Scientist: How does a nanobody grip a site that mixes exposed aromatic and aliphatic side chains with charges of both signs? The target is a DUF4174 domain-containing protein from an unclassified Tenacibaculum.

Its sequence is: MKNTVLIILFLAGIHQMFSQELDLPEYEWKNRVVLIITNGNSSLRKQQLYELHSSLREFEERKLAFFEIQPQRYRRISLKLKTENQDNWIYSEQPYEKYKSKKSKFKVLLIGLDGGIKNKRTKKIFTQKELFSIIDGMPMRRRELKRNH

The starting nanobody is: EVQLVESGGGLVQAGDSLRLSCTASGRNLNFVAMAWFRQAPGKEREFVSVIDYISDSTDYADSVRGRFSISADSAKNTVYLQMNSLKPEDTAVYYCAVAQEIKSLDLSLPSVYDHWGQGTQVTVSS

Predicted complex (target, then binder):
């Protein structure tokens, strides 16, 4: 009885934790990841979000997944955000505490297919051109272009 | 082409509430921002409120902050403006506007918006 109740509560807690946590290993060898870590609604935050919006299809072709991480919530950025009838934020402190900058309220990380951090910014945004140039120079991207295109 | 139709305006007394609606119809209804502006006689059109779908935030002009609330029903392509504690100074024609792309970081600028409604009159008497 006690162990069964504890397991049920633990599994329910794990289930809710997984829905509330960002698990980057899940994306290894599937996506390149851009994390936009922000605290507040700064000009850099708006600039970065607006810069990426018009090129989401081109980023998708390069297997990019975009996440915005705030102190108590995070979201995946997609072209279909407006068609959802529900809040697309997942409320969790874990991603911000893991990836935050100690000195800046704005940070962007580019993570490769292997899960490694490939580039970061805290004082300026990544432009669309910069992201394309960085990604197109990656070994795994060059193999993608040769193999099926 | 996008068409916007506002409704819900009228004559009310100071302290009353009104809710404005704006429904979008047509093609390419995937907006990045939806906003309310107003224009009183002899004055320039001024920003009231916006929903920014890219940054997932709302904003308000200082003169209405705390009294007005913007919301949306994306399934109906409709934006609402709940106006509480109305004052005679709120008397104006209220316009709905939408942007299909972001042209400026300052969403309070009318030049950001691609399509405009015909407006609905709100009159607040003393």

Colleague: Every structure here is computed, and every effect reflects a model's assessment of the interface rather than a measurement. Numbering is sequential along each chain, without an antibody scheme.

Scientist: Binder Phe31 grazes target Lys82, while Ile54 in CDR2 rests against target Leu49, Tyr50 and His53, its backbone hydrogen-bonding to Arg75. Would you call F31L+I54P a stronger or weaker binder?

Colleague: Far weaker in prediction, with no reliable placement. Proline may distort CDR2, though either mutation could be responsible.

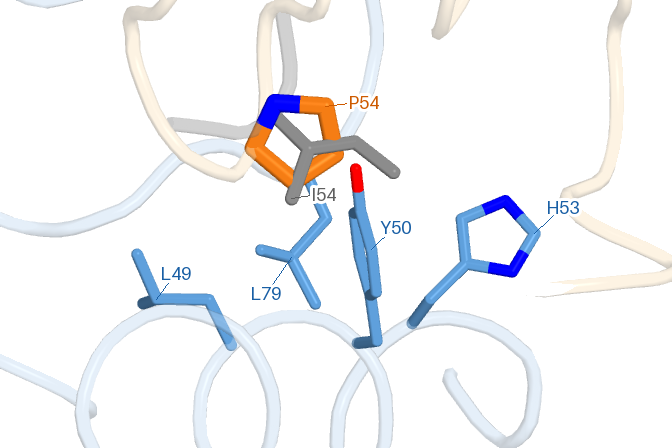
I54P, with the old side chain gray, the new one orange, and target Leu49, Tyr50 and His53 blue. Each close-up shows one of several predicted models, with close polar atoms joined by dashes; the discussion ignores those that don't recur across predictions.

Scientist: Binder Tyr53 skims target Arg75 and Lys82; Ile102 in CDR3 leans on target Tyr50. If I introduce Y53E+I102K, does binding go down?

Colleague: Yes, predicted binding drops sharply, and no convincing complex forms. Either new charge may be poorly accommodated.

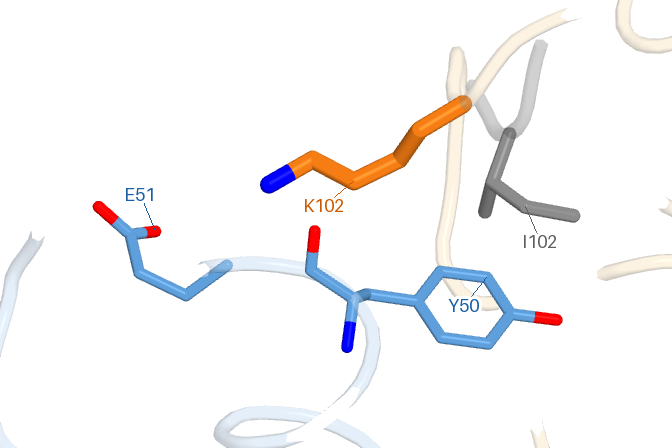
I102K beside target Tyr50 and Glu51.

Scientist: Binder Ser55 makes a backbone hydrogen bond to target Arg45, and Leu107 hardly reaches target Tyr50. Would S55I+L107I bind more weakly than the incumbent, or more strongly?

Colleague: More strongly, the model suggests, so this mutant becomes the incumbent. Ile55 keeps the bond and packs against target Lys46, Leu49 and Tyr50, while Ile107 meets Tyr50. Covering more nonpolar helix surface probably helps.

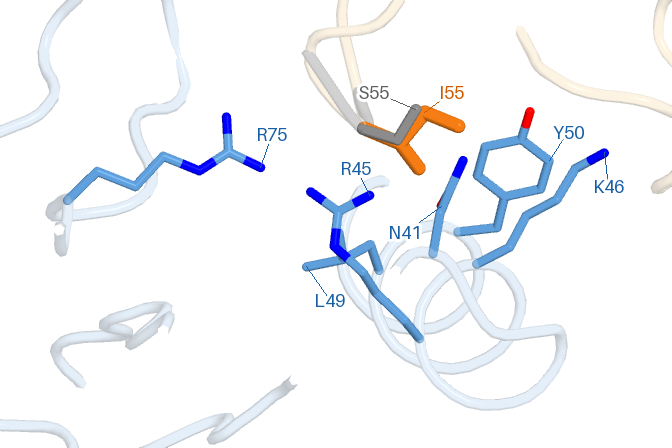
S55I among target Arg45, Lys46, Leu49 and Tyr50.

Scientist: Take that Ile55, plus binder Asn30, which brushes target Leu79, Leu81, Lys82 and Thr83. Good or bad for binding: N30L+I55R?

Colleague: Very bad, as modelled, with no dependable arrangement. Arginine may be unwelcome beside target Arg45 and Lys46, but N30L could contribute.

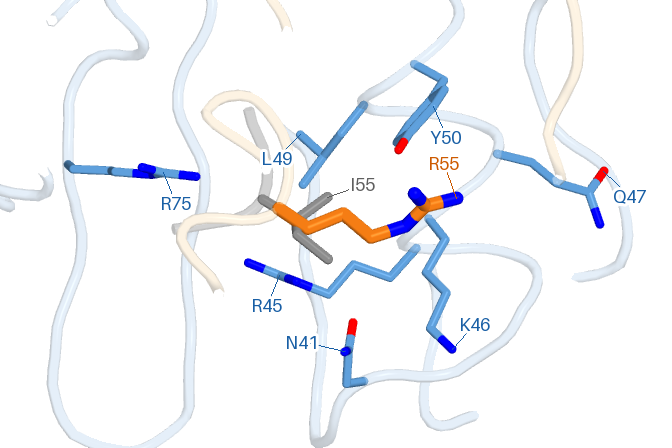
I55R near target Arg45, Lys46, Leu49 and Tyr50.

Scientist: Binder Val32 now only grazes target His53, and Ile107 sits against target Tyr50. Would V32Y+I107L make a stronger or weaker binder?

Colleague: Neither; the prediction is comparable, and the incumbent stays. Tyr32 contacts target Tyr50 and Leu81, while Leu107 largely releases Tyr50. The effects may cancel, or both may be small.

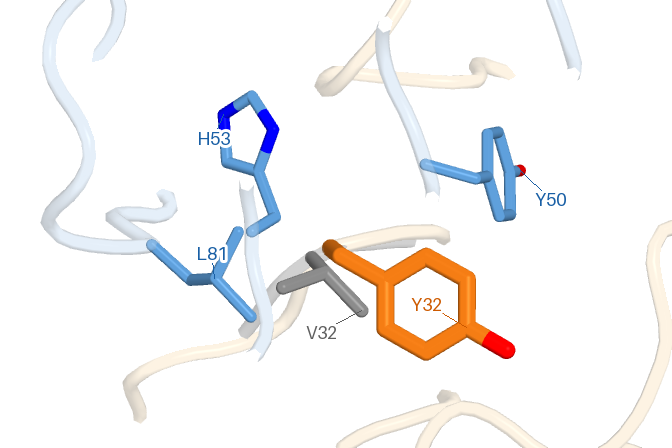
V32Y with target Tyr50, His53 and Leu81.

Scientist: Binder Phe31 and Ser104 lightly touch target Lys82 and Tyr50, respectively. With F31L+S104M, does binding fall?

Colleague: No, it is predicted to hold steady, and neither mutation is kept. Leu31 skims target Leu81, and Met104 skims Tyr50. Both seem peripheral, which points toward proline as the problem in F31L+I54P.

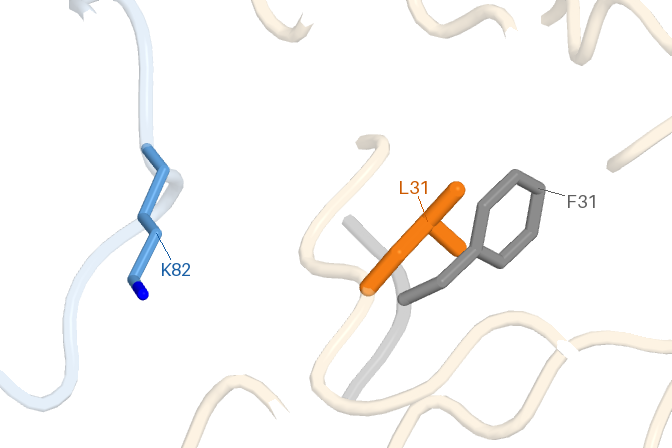
F31L beside target Lys82.

Scientist: Binder Met34 in CDR1 has no consistent partner. Asp56 in CDR2 hydrogen-bonds to target Trp89 but lies near the similarly charged Asp87. Would M34K+D56E bind more weakly or more strongly?

Colleague: More strongly, by prediction, and both carry forward. The nanobody shifts, and Lys34 just reaches target Glu84. Glu56 forms salt bridges with target Arg75 and Lys82, and both bonds to and packs against Trp89. Framework Ser74 also engages target Thr83 and Glu84. Longer reach at 56 may help, but the mutations' contributions aren't separated.

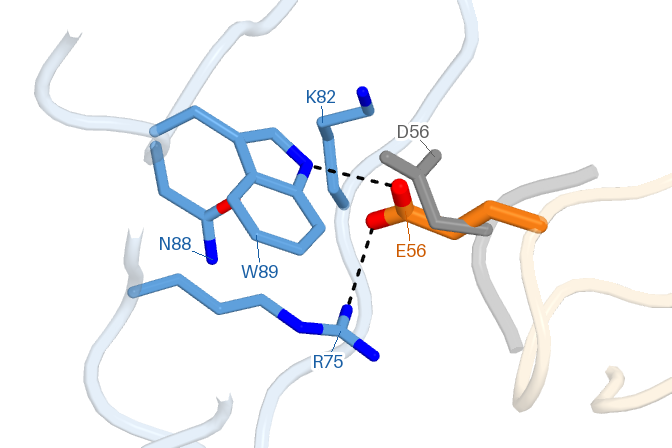
D56E among target Arg75, Lys82 and Trp89.

Scientist: Binder Ile51 makes no lasting contact, while Ile54 still covers target Leu49, Tyr50 and His53. Is I51T+I54V good or bad for binding?

Colleague: Very bad, the model says. Yet Val54 keeps the same partners, Thr51 has none, and only binder Ser74's backbone bond to target Glu84 disappears. The contacts don't explain so large a loss.

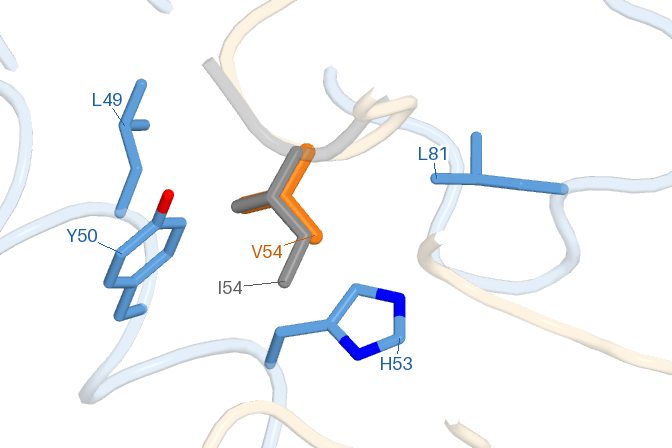
I54V against target Leu49, Tyr50 and His53.

Scientist: Consider Ile54 on that patch again, with binder Ser104 at the edge of target Tyr50. Would you call I54R+S104A stronger or weaker?

Colleague: Much weaker, as computed. Arg54 retains target His53 and the backbone bond to Arg75 but loses Leu49 and Tyr50; Ala104 has no steady partner. The nanobody moves, breaking Glu56's bridge to Arg75. A charged side chain probably suits this nonpolar patch poorly.

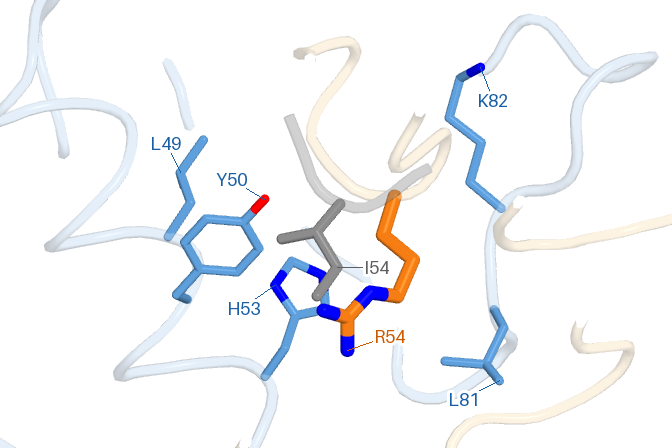
I54R with target Leu49, Tyr50 and His53.

Scientist: Binder Ile54 and Ile102 both press on target Tyr50. If I introduce I54L+I102M, does binding decline?

Colleague: Yes, predicted binding drops. Leu54 keeps isoleucine's partners and Met102 adds target His53, but the nanobody repositions, losing contacts including Glu56's bridge to Arg75. Isoleucine's particular shape may matter at either position.

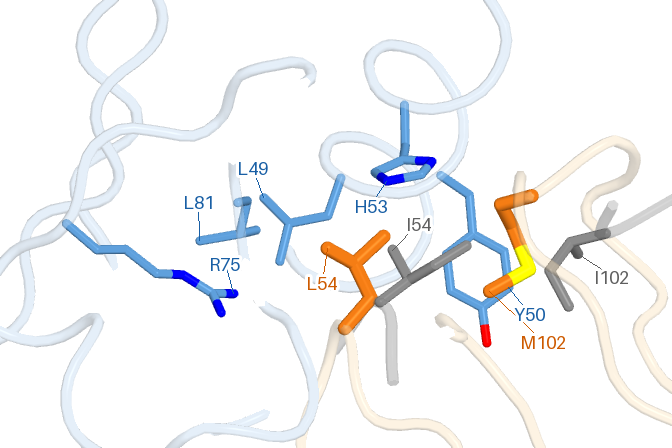
I54L+I102M near target Leu49, Tyr50, His53 and Arg75.

Scientist: In CDR3, Leu105 lies against target Gln47 and Tyr50, with a backbone bond to Lys46, and Ile107 also meets Tyr50. Good or bad: L105W+I107Y?

Colleague: Very bad for expected binding. Trp105 keeps the packing and Tyr107 hydrogen-bonds to Tyr50, but the Lys46 bond goes, the nanobody shifts, and its Ile102 leaves Tyr50. The larger rings plausibly crowd this cluster.

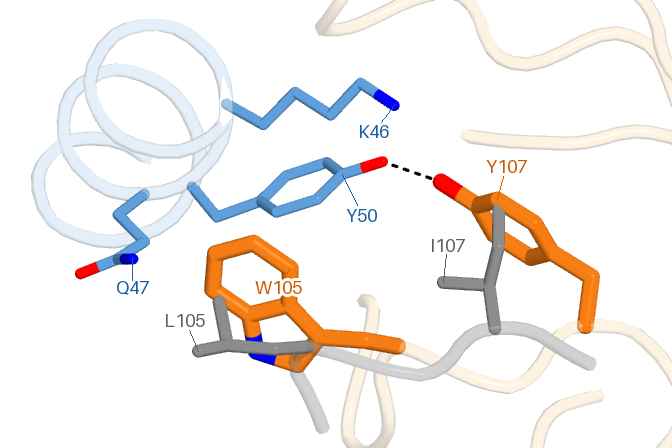
L105W+I107Y beside target Lys46, Gln47 and Tyr50.

Scientist: The incumbent's Tyr53 rests on target Leu81 and hydrogen-bonds to Glu84. Is Y53E alone a stronger or weaker binder?

Colleague: Weaker, in the model. Glu53 finds no stable contact. Losing the ring likely costs packing, and target Glu84 may repel the new charge.

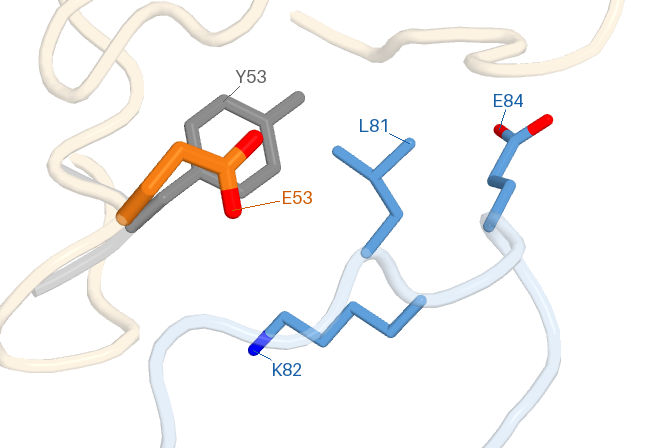
Y53E near target Leu81, Lys82 and Glu84.

Scientist: Binder Glu56 bridges to target Arg75 and Lys82 and contacts Trp89. So with E56Q, does binding go down?

Colleague: No, predicted binding goes up, making this the incumbent. Gln56 loses the salt bridges, keeps its Trp89 contacts and hydrogen-bonds to target Gln86's backbone. Binder Asn30 also engages target Lys82 and Thr83. Perhaps a neutral amide is easier to strip of water and sits more comfortably near target Asp87.

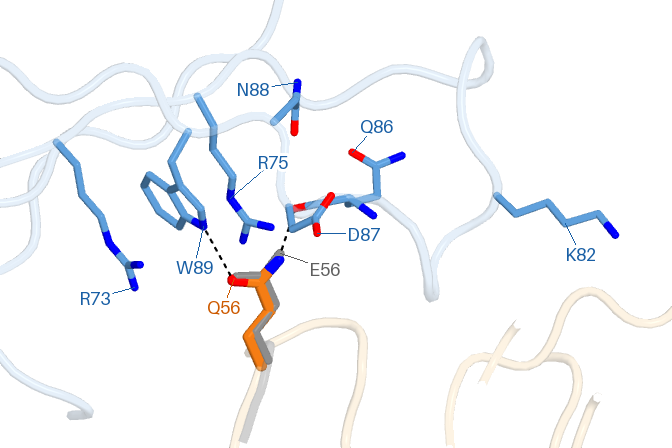
E56Q among target Arg75, Lys82, Gln86, Asp87 and Trp89.

Scientist: Binder Tyr53 now lies against target Thr83 and Glu84, which Phe31 merely brushes. Would F31Y+Y53N bind more weakly than the incumbent, or more strongly?

Colleague: Far more weakly, by prediction. Tyr31 holds no contact, Asn53 scarcely reaches Glu84, and binder Asn30 and Val32 lose their grip on Thr83. Removing the ring at 53 may loosen this edge, though F31Y could share responsibility.

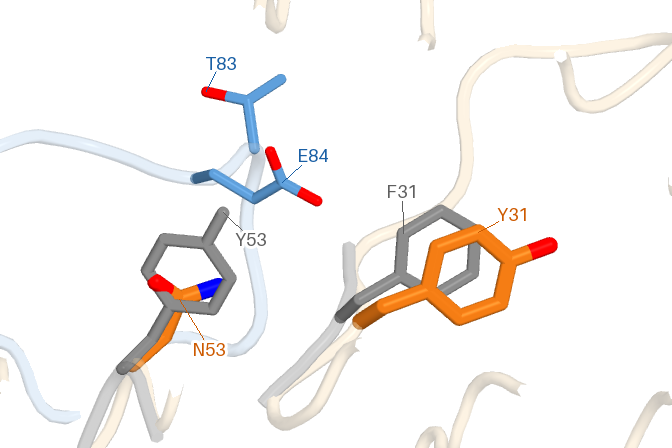
F31Y+Y53N beside target Thr83 and Glu84.

Scientist: With Tyr53 on those same two target residues, is Y53L good or bad for binding?

Colleague: Bad, as modelled. Leu53 retains only Glu84, and binder Gln56 loses its bond to target Gln86 and its packing on Trp89. Hydrophobicity alone apparently cannot replace tyrosine.

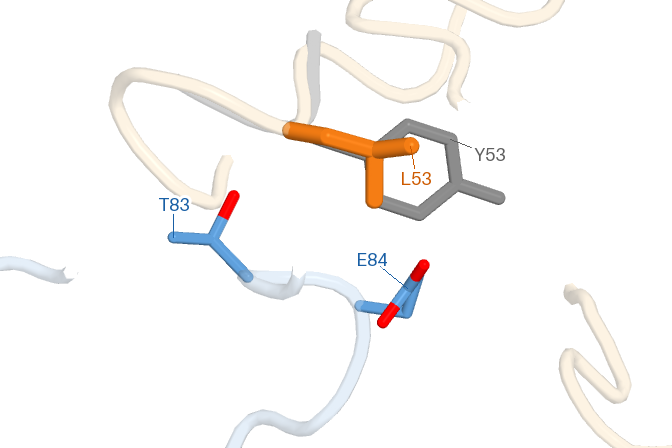
Y53L with target Thr83 and Glu84.

Scientist: Which design comes out best overall?

Colleague: The one carrying M34K+S55I+D56Q+L107I, predicted to bind far better than the start. Its interface is confidently modelled and includes a salt bridge from binder Lys34 to target Glu84.

Its sequence is: EVQLVESGGGLVQAGDSLRLSCTASGRNLNFVAKAWFRQAPGKEREFVSVIDYIIQSTDYADSVRGRFSISADSAKNTVYLQMNSLKPEDTAVYYCAVAQEIKSLDISLPSVYDHWGQGTQVTVSS

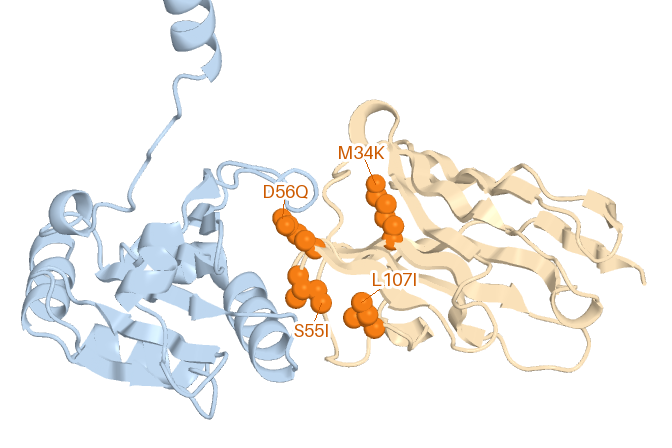
The final complex, with the target pale blue, the binder pale orange, and side chains differing from the start as orange spheres.

Scientist: What does this target want from a binder?

Colleague: The predictions favor aliphatic side chains around target Tyr50 and its helix: binder Ile54, Ile55, Ile102, Leu105 and Ile107, with Asp52 hydrogen-bonding to that tyrosine. Along the target loop, they favor binder Tyr53 against Thr83 and Glu84, and neutral Gln56 reaching Gln86 and Trp89, with Asn30, Val32 and Lys34 adding contacts.

They discourage charges or bulky rings in the aliphatic cluster, and replacing Tyr53. Every mutant altering Ile54 fares worse, even with valine or leucine, although each carries a second mutation. Only the preferences at 53 and 56 rest on single mutations.